# Seating a Three-Dimensional Minibinder on MraZ

## The starting design and how it sits

Our target is MraZ from a Planctomycetota bacterium, a member of a conserved family of bacterial transcriptional regulators.

Target sequence: MVFTGESFHSLDTKHRVFVPKRFQNVLGSAADGPPKLVLTRGFENSLFLFSISGFSAVLRRLKTQPFGGPRMRNMQRRFFSNVHETQLDASGRVVLPEKLRRYAEIQKEVVMVGVADRAEIWDRARWERFDEEGADEYDELDVVLTGDAYVEEPQSDETSLT

The binder is an 88-residue helical minibinder.

Starting design: EEEEEEEEERMSAEEFRDFMEAMFRRFFGPEMLEAMDDDELMELLMLRAFAEEMLNLADVNPNGRGFDYGRYMLRRRVRRILRRLAAR

In silico complex, binder last:
Amino acid sequence: MVFTGESFHSLDTKHRVFVPKRFQNVLGSAADGPPKLVLTRGFENSLFLFSISGFSAVLRRLKTQPFGGPRMRNMQRRFFSNVHETQLDASGRVVLPEKLRRYAEIQKEVVMVGVADRAEIWDRARWERFDEEGADEYDELDVVLTGDAYVEEPQSDETSLT
Amino acid sequence: EEEEEEEEERMSAEEFRDFMEAMFRRFFGPEMLEAMDDDELMELLMLRAFAEEMLNLADVNPNGRGFDYGRYMLRRRVRRILRRLAAR
């Protein structure tokens, strides 16, 4: 099972947010306890939400990187300092810690977005701007992503210098 | 009039694998590695881990839906890193 779909929720007065049932199903059922999950800082001032097994899979893949040493250790230290392991309450809600809410600039309304291996939690207004910007950015970057086939066509330095 | 879906944002698992290999080979070249600071490199390593996990999940969930959006988000973030590096 994977995280899929988009849903809209509001924080309550205890800074909790409902996790959609389909996401709860991905988190799995502890034999005799509430589902556990991992919250981290995400990209673009979002949050990541992982299942325990999904987070473990990411950690294993990070350990197989082509380099190590002090640079890698420093990066891991910074990443792990922002990891928050927690669990759902009886009503299927999770508390968003203040440090993570501040990072994500979450006001009240949030969007939860499934991206297969994890979910993301966004402030709703930030998500709407991010989504609008994505449509524009896709058209602009097509040449860069498709490789060298587009080089030299205008024979101009403007596209590469400015 | 029907709102066009963003079909150009969809890619098959094979296209995603090819994209992933091409882009991460480019990023792990010596020029790009030297250009990235630690935060950018960590983001790239996380994106690589996410891409590999999405491919693994697709293999064990052959009828699963929703991988298209995960691939879209990853591709978009790779594009943002490239733009940021090119601006230097």
């Amino acid at each position: 099972m994977v995280f899929t779909g988009e849903s809209f929720h509001s924080l309550d007065t205890k800074h909790r947010v409902f996790v959609p049932k389909r996401f709860q199903n991905v988190l799995g059922s502890a034999a005799d306890g509430p589902p556990k999950l991992v919250l981290t800082r995400g990209f673009e001032n979002s949050l990541f939400l992982f299942s325990i097994s999904g987070f473990s899979a990411v950690l294993r893949r990070l350990k197989t990187q082509p380099f190590g040493g002090p640079r890698m250790r420093n990066m891991q230290r910074r990443f792990f300092s922002n990891v928050h392991e927690t669990q759902l309450d009886a009503s299927g809600r999770v508390v968003l810690p203040e440090k993570l809410r501040r990072y994500a600039e979450i006001q009240k309304e949030v969007v939860m977005v499934g991206v297969a291996d994890r979910a993301e939690i966004w402030d709703r207004a930030r998500w709407e701007r991010f989504d609008e910007e994505g449509a524009d950015e896709y058209d602009e970057l097509d040449v860069v992503l498709t490789g060298d086939a587009y080089v030299e066509e205008p024979q101009s330095d403007e596209t590469s210098l400015t | 009039e029907e709102e066009e879906e963003e079909e150009e944002e969809r890619m098959s698992a094979e296209e995603f694998r090819d994209f992933m290999e091409a882009m991460f080979r480019r990023f792990f070249g010596p020029e790009m590695l030297e250009a990235m600071d630690d935060d950018e490199l960590m983001e790239l390593l996380m994106l690589r881990a996410f891409a590999e996990e999405m491919l693994n999940l697709a293999d064990v969930n052959p009828n699963g839906r929703g991988f298209d959006y995960g691939r879209y988000m990853l591709r978009r973030r790779v594009r943002r890193i490239l733009r940021r590096l090119a601006a230097r």

Everything here is computed, not measured: the structures are predicted, and a model's score of each predicted interface, not an assay, settles each outcome.

Two binder helices do most of the touching. Helix 4 lays Leu41, Met42, Leu45, Met46 and Phe50 over a greasy target surface that includes Phe43, Phe67, Met72, Met75 and Phe79. Around that surface, binder Asp38 and Asp39 pair with target Arg71 and Arg78, and binder Glu52 and Glu53 pair with target Arg61. Helix 5 brings arginines, among them Arg76, Arg77, Arg80 and Arg83, to target acids such as Glu44, Glu120, Glu133 and Glu137. Each mutant below starts from the working design, the best one so far.

## Where helix 4 and helix 5 run side by side

The first mutant carries Ala49→Lys and Gly70→Ala. Ala49, on helix 4, rests against target Arg61; Gly70, on helix 5, only grazes Val115. The double mutant's engagement with the target likely fades, and by a wide margin, so the working design stands. Lys49 finds a salt bridge with target Asp117, but the whole pose shifts, and binder Leu41, Met42 and Leu47 lose contacts with Arg71, Phe79 and Phe43. Perhaps the long lysine is too bulky where a small alanine sat, though Ala70 may share the blame.

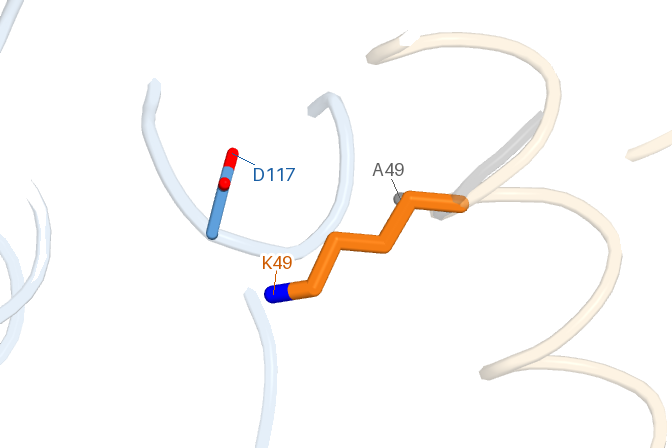
Close-up of Ala49→Lys with target Asp117, the old binder laid onto the new pose: old side chain gray, new one orange, target blue. These views use one predicted model apiece and draw its polar contacts as dashes; some don't hold up in repeat predictions, and the text doesn't count them.

Next come Leu57→Ile and Arg76→Lys. Leu57 sits against target Val2 and Asp117. Arg76 hydrogen-bonds to the backbone of Phe130, lies along Phe130 and Gly134, and forms a salt bridge with Glu137. Binding is evaluated for the pair, which is predicted to hurt binding; the working design is unchanged. Lys76 keeps the hydrogen bond and Phe130 but loses Gly134 and the Glu137 salt bridge, while Ile57 lets go of Val2. The missing salt bridge is a plausible cause, not a proven one.

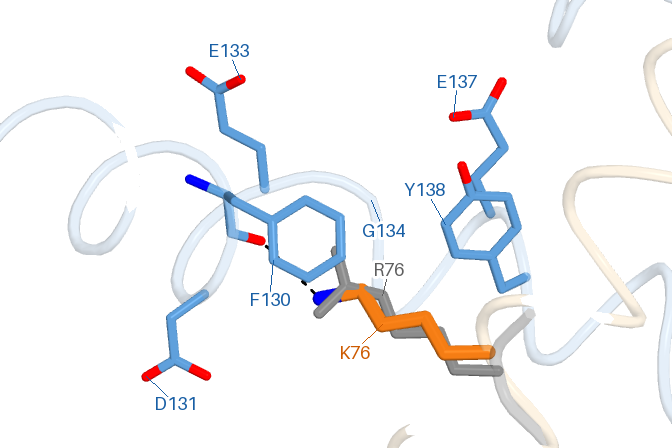
Close-up of Arg76→Lys with target Phe130, Asp131, Glu133, Gly134, Glu137 and Tyr138.

## The helix 4 face

Now Asp39→Phe and Phe50→Tyr. Asp39 holds a salt bridge with target Arg78, and Phe50 nestles among Phe43, Phe48, Phe50, Val58 and Arg118 of the target. Probably, this leaves the binder gripping the target much less tightly, and neither substitution is kept. The model cannot place this mutant reliably, so there are no new contacts to read. We can say only that one substitution removes a charge facing an arginine and the other adds a polar hydroxyl in a mostly greasy pocket.

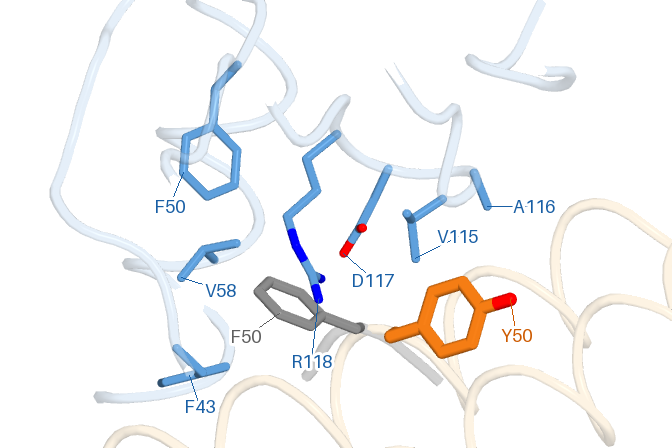
Close-up of Phe50→Tyr with target Phe43, Phe50, Val58, Val115, Ala116, Asp117 and Arg118.

The next mutant pairs Asp38→Tyr with Phe67→Arg. Asp38 forms a salt bridge with target Arg71 and touches Met75; Phe67, on helix 5, covers Val2 and Ala116. Engagement with the target likely fades sharply, and we return to the working design. Tyr38 actually gains company, reaching Arg71, Asn74 and Arg78 with a hydrogen bond to Asn74. Arg67, however, keeps only a faint touch on Ala116. A charged side chain suits that small nonpolar patch poorly, which may explain the drop, but the two changes are not separated.

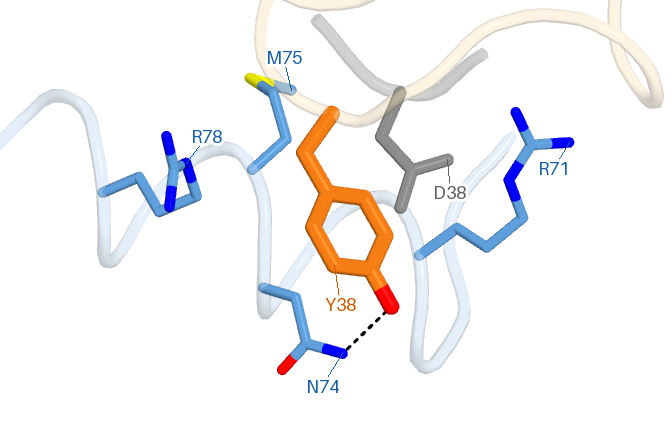
Close-up of Asp38→Tyr with target Arg71, Asn74, Met75 and Arg78.

Then Leu41→Gly and Leu57→Thr. Leu41 lies against target Phe67, Arg71 and Met75, and Leu57 against Val2 and Asp117. Binding is evaluated for this mutant, and the prediction is that the two substitutions together hurt it badly; the working design stays. Again the pose is too uncertain to read contacts from. Both substitutions remove greasy surface, and glycine also tends to loosen a helix, so a weakened helix 4 is a reasonable guess.

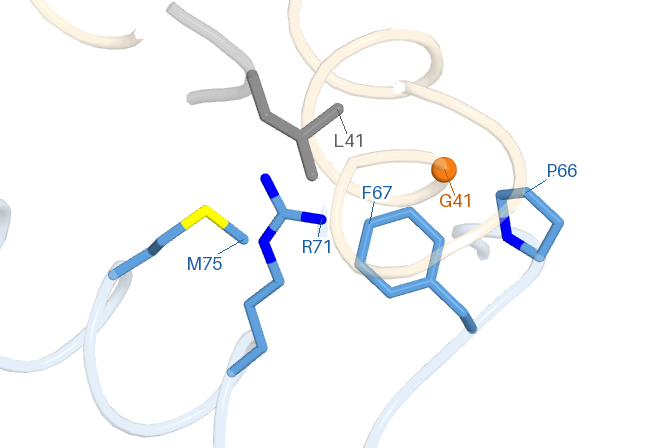
Close-up of Leu41→Gly with target Pro66, Phe67, Arg71 and Met75, the mutant laid onto the earlier design's pose.

Phe50→Tyr returns with a new partner, Asn61→Phe. Phe50 still fills its pocket of phenylalanines, Val58 and Arg118, while Asn61, in a loop, just brushes target Met1. Probably, the pair leaves the binder holding the target far less tightly, so neither is carried forward. Phe61 gains a contact with Ala116, but Tyr50 loses its pocket and is left with glancing touches on Val115, Asp117 and Arg118. Tyrosine's hydroxyl may be unwelcome among those phenylalanines; this substitution has now appeared in two poor mutants with different partners.

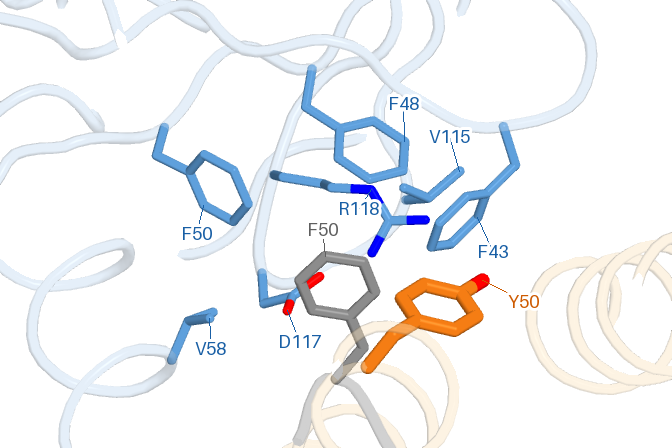
Close-up of Phe50→Tyr with target Phe43, Phe48, Phe50, Val58, Val115, Asp117 and Arg118.

## The loop before helix 5, and back to the pocket

Met23→His and Arg65→Val test quieter ground. Met23 has no lasting contact with the target, and Arg65, in a loop, only skims Val2 and Thr4. This mutant's engagement with the target likely remains steady, and the working design is retained. Val65 still skims Val2. Elsewhere, the backbone of binder Asp37 gains a hydrogen bond to Arg71 and Arg79 gains a salt bridge with Asp142, while Leu57 loses Val2. Side chains that touch so little probably have little to lose.

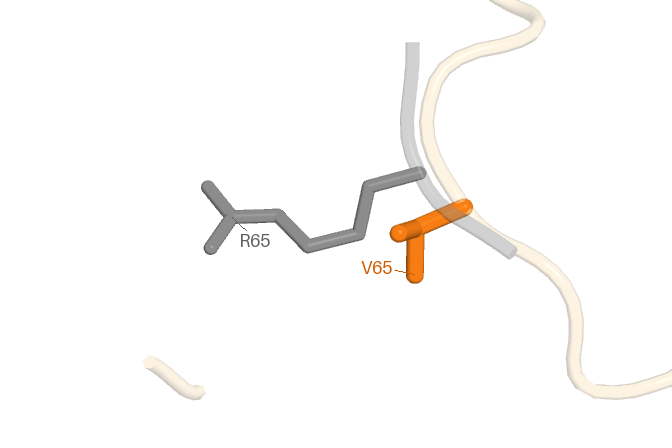
Close-up of Arg65→Val, with no target residue close enough to be drawn.

Met42→Phe and Phe50→Leu go back into the greasy surface. Met42 covers target Met75 and Phe79; Phe50 is in its usual pocket. Binding is evaluated for the pair, which is predicted neither to help nor to hurt, so the working design does not change. Phe42 keeps both of its contacts, and Leu50 keeps every one of Phe50's. Both replacements are nonpolar, which likely lets them stand in. Glu52 loses its salt bridge with Arg61 here, apparently without a net cost.

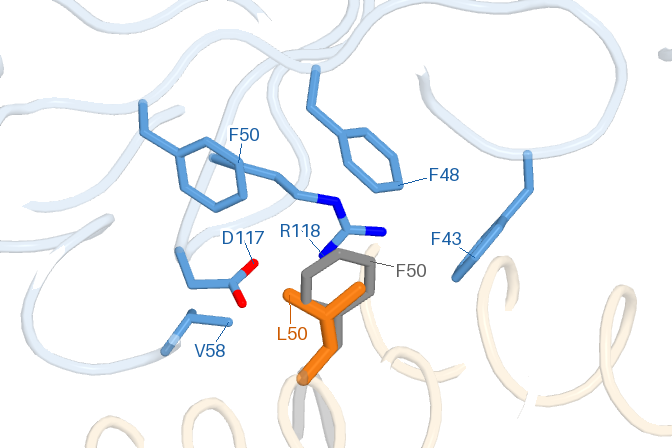
Close-up of Phe50→Leu with target Phe43, Phe48, Phe50, Val58, Asp117 and Arg118.

## Helix 5 beside Glu120 and Phe130

Next, Glu5→Arg and Arg77→Tyr. Glu5, on helix 1, makes no lasting contact. Arg77 lies over target Phe43 and Glu44 and forms salt bridges with Glu44 and Glu120, but its charge also sits close to that of Arg118. Probably, the pair leaves the binder holding the target more tightly, and both substitutions enter the working design. Tyr77 covers Phe43, Glu44, Glu120 and Phe130 and hydrogen-bonds to Glu120; Arg5 reaches Tyr138, and binder Arg84 picks up a salt bridge with Glu44. An aromatic ring that also keeps a polar link suits this mixed spot, though Arg5 may contribute.

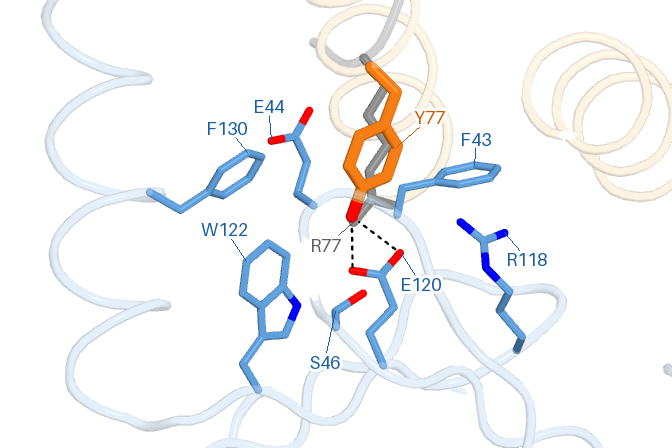
Close-up of Arg77→Tyr with target Phe43, Glu44, Ser46, Arg118, Glu120, Trp122 and Phe130.

On that new background we try Leu57→Ile with Arg76→Ile. Leu57 now touches only target Asp117, while Arg76 keeps its backbone hydrogen bond to Phe130, its contacts with Phe130 and Gly134, and its Glu137 salt bridge. Engagement with the target likely fades a great deal, and the working design holds. Ile57 still meets Asp117, but Ile76 keeps no lasting contact and the pose shifts. A greasy side chain cannot replace arginine's charge or hydrogen bond, the likeliest reason here.

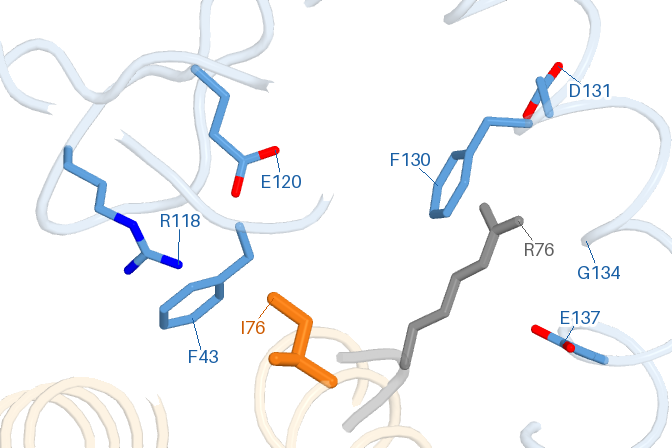
Close-up of Arg76→Ile with target Phe43, Arg118, Glu120, Phe130, Asp131, Gly134 and Glu137.

A gentler pair follows: Arg10→His and Asp38→Ser. Arg10, in a loop, has no lasting contact; Asp38 has its salt bridge with target Arg71 and its touch on Met75. Binding is evaluated, and the prediction is that this mutant neither gains nor loses; the working design stays. Ser38 gives up the salt bridge but keeps Met75, and binder Arg79 settles against Leu141. The Arg71 salt bridge may simply be worth little overall.

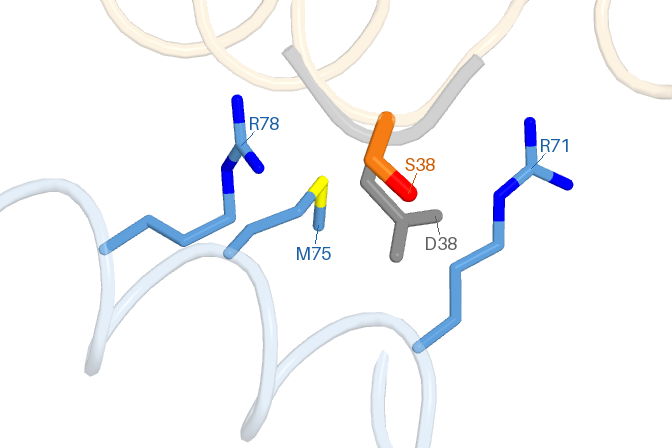
Close-up of Asp38→Ser with target Arg71, Met75 and Arg78.

Arg65→Gln and Arg76→Glu come together next. Arg65 skims Val2 and Thr4, and Arg76 holds its full set of contacts around target Phe130 and Glu137. Probably, this leaves the binder holding on far less tightly, so both are dropped. Gln65 and Glu76 make no lasting contact, the pose shifts, and binder Phe67 loses Val2. Glu76 places a negative charge near target acids, where repulsion is to be expected.

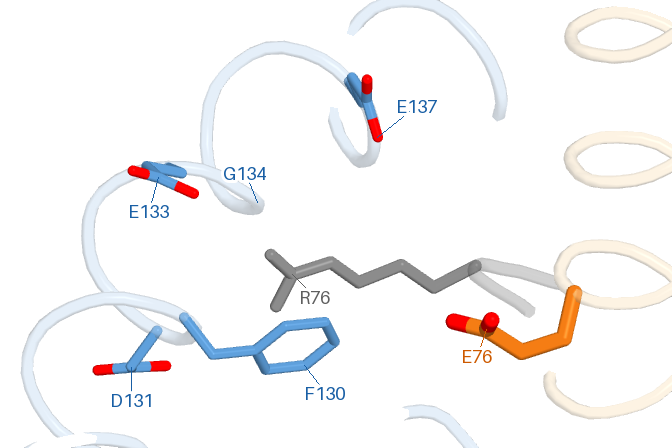
Close-up of Arg76→Glu with target Phe130, Asp131, Glu133, Gly134 and Glu137.

Now Glu53→Asp and Tyr77→Leu. Glu53 touches target Ala57 and Arg61 and forms a salt bridge with Arg61; Tyr77 has the contacts it gained on entering the working design. The mutant's engagement with the target likely fades strongly, and Tyr77 stays. Asp53 keeps its salt bridge, but Leu77 has no lasting contact and the pose shifts. Leucine has neither the aromatic ring nor the hydroxyl, a likely part of the loss.

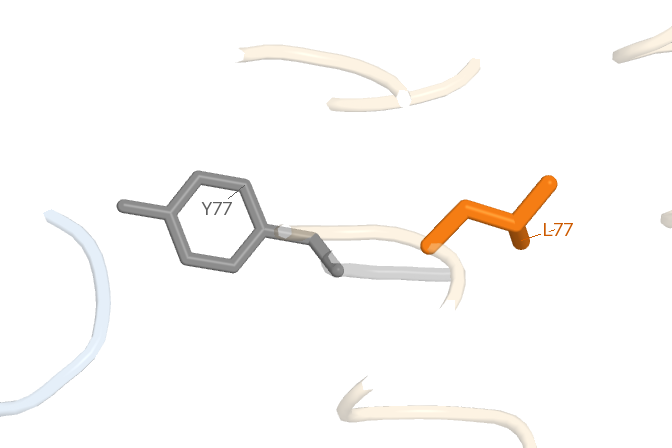
Close-up of Tyr77→Leu, the old binder laid onto the new pose, with no target residue close enough to be drawn.

## The rim near Arg61

Leu45→Met joins Glu52→Arg. Leu45 rests against target Gln65 and Met72, and Glu52 touches Arg61 and pairs with it in a salt bridge. Binding is evaluated for the two, and they are predicted to make no real difference, so the working design remains. Met45 reaches Leu62, Gln65, Met72 and Met75, and its backbone hydrogen-bonds to Gln65. Arg52 still lies against Arg61 despite the like charge. Perhaps the added contacts offset the lost salt bridge.

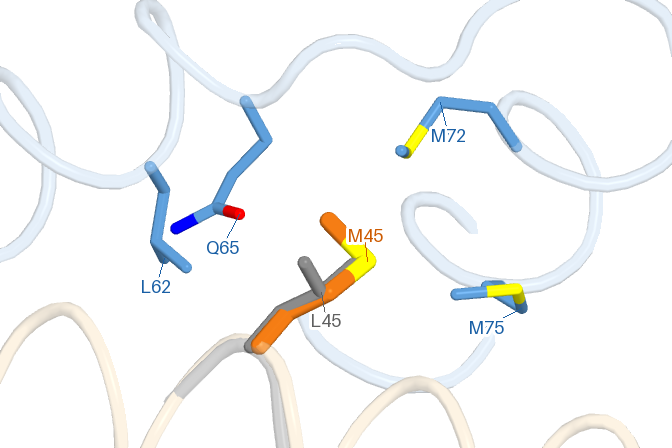
Close-up of Leu45→Met with target Leu62, Gln65, Met72 and Met75.

Glu43→Lys and Glu52→Lys flip two charges. Glu43 lies against target Phe43, and Glu52 again pairs with Arg61. Probably, the mutant holds the target just as tightly as before, and neither substitution is adopted. Lys43 keeps Phe43, Lys52 stays beside Arg61 without the salt bridge, and binder Arg83 gains one with Glu140. That new pairing may balance the lost one.

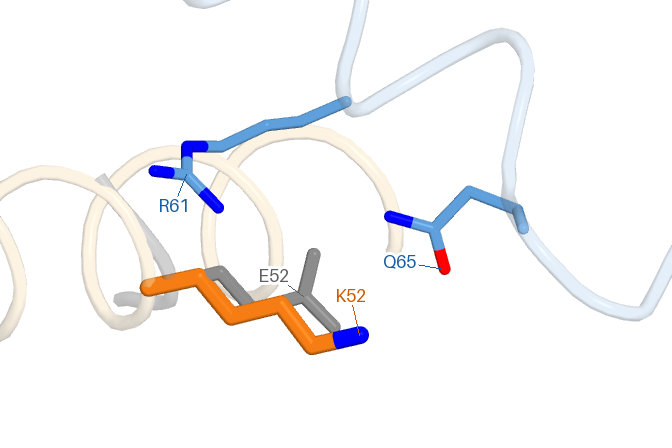
Close-up of Glu52→Lys with target Arg61 and Gln65.

## From the start of helix 4 to the middle of helix 5

Met36→Asp and Arg80→Tyr come next. Met36, in the loop before helix 4, hydrogen-bonds to target Arg71 through its backbone. Arg80 lies against Glu44 and Phe130 and forms salt bridges with Glu44, Glu133 and Glu137. Engagement with the target likely fades heavily, and the working design is kept. Asp36 loses the hydrogen bond, Tyr80 keeps only Glu44, the pose shifts, and Arg76 loses Glu137. Neutral tyrosine cannot pair with three acids as arginine does, a probable cause, though Asp36 may add to it.

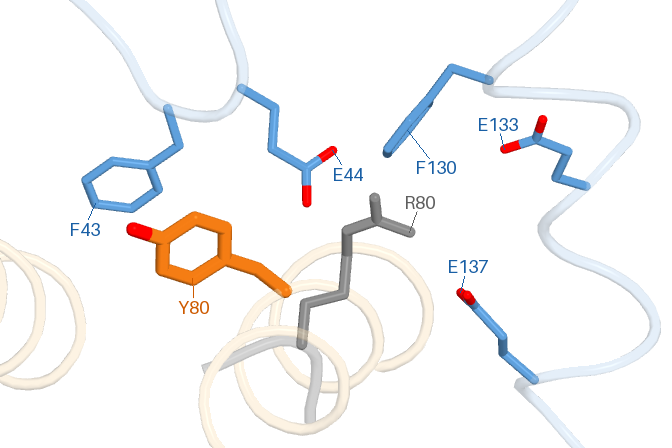
Close-up of Arg80→Tyr with target Phe43, Glu44, Phe130, Glu133 and Glu137.

Last, Leu47→Ile and Tyr69→Arg. Leu47 sits against target Phe43, and Tyr69 against Val113 and Val115. Binding is evaluated for the pair, which is predicted to help, and both join the working design. Ile47 keeps Phe43. Arg69 keeps Val113, gives up Val115 and gains a salt bridge with target Glu6. That opposite-charge pairing is the clearest new feature, but the two substitutions are never tested apart.

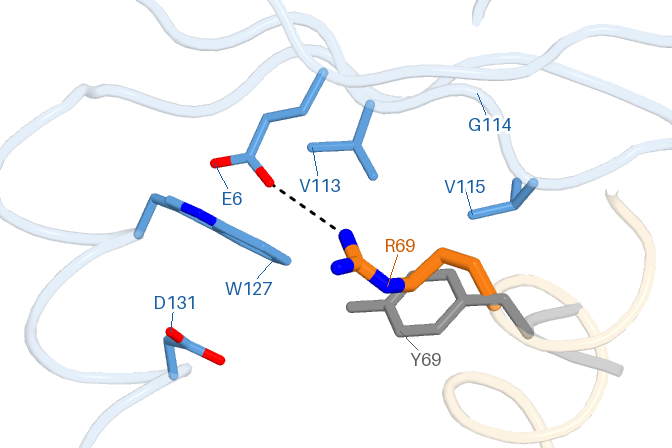
Close-up of Tyr69→Arg with target Glu6, Val113, Gly114, Val115, Trp127 and Asp131.

The working design is now the overall best, predicted to bind better than the start. It carries Glu5→Arg, Leu47→Ile, Tyr69→Arg and Arg77→Tyr, and in its final pose Arg5 pairs with target Asp131.

Final design: EEEEREEEERMSAEEFRDFMEAMFRRFFGPEMLEAMDDDELMELLMIRAFAEEMLNLADVNPNGRGFDRGRYMLRRYVRRILRRLAAR

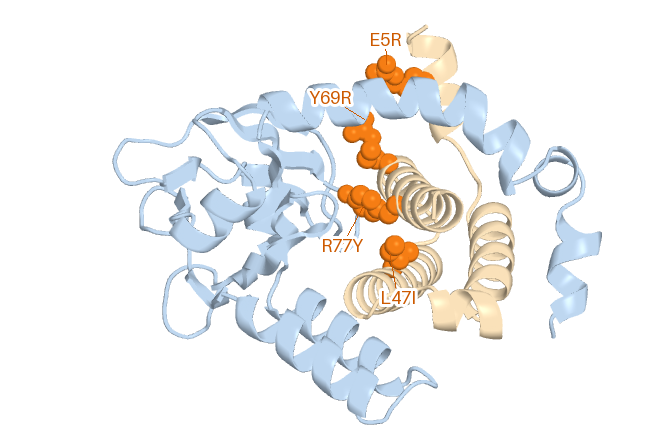
The whole final complex, target pale blue and binder pale orange, with the side chains that differ from the start as orange spheres.

## What this target wants from a binder

The predictions favor a greasy helix 4 facing the target's phenylalanines and methionines. Position 50 wants a nonpolar side chain: leucine serves about as well as phenylalanine, while tyrosine appears only in mutants that fall far behind. Positions 42 and 45 accept a swap of one greasy residue for another. Position 41 probably needs its bulk, though glycine was tried there only alongside a change at 57.

On helix 5, the predictions favor arginine at 76, near Phe130 and Glu137. Lysine, isoleucine and glutamate all come with losses, the last two large, although always with a partner change. Arginine at 80 likely matters for the same acidic surroundings. Position 77 favors tyrosine over both arginine and leucine, and arginine at 69 looks promising beside Glu6, with the same caution about partners.

Not every salt bridge earns its place. Those from Asp38 to Arg71 and from Glu52 to Arg61 can go with little predicted change. What to avoid is a polar group in the position 50 pocket, lost positive charge opposite the acids near Phe130, and, more tentatively, bulk at 49 or charge at 67.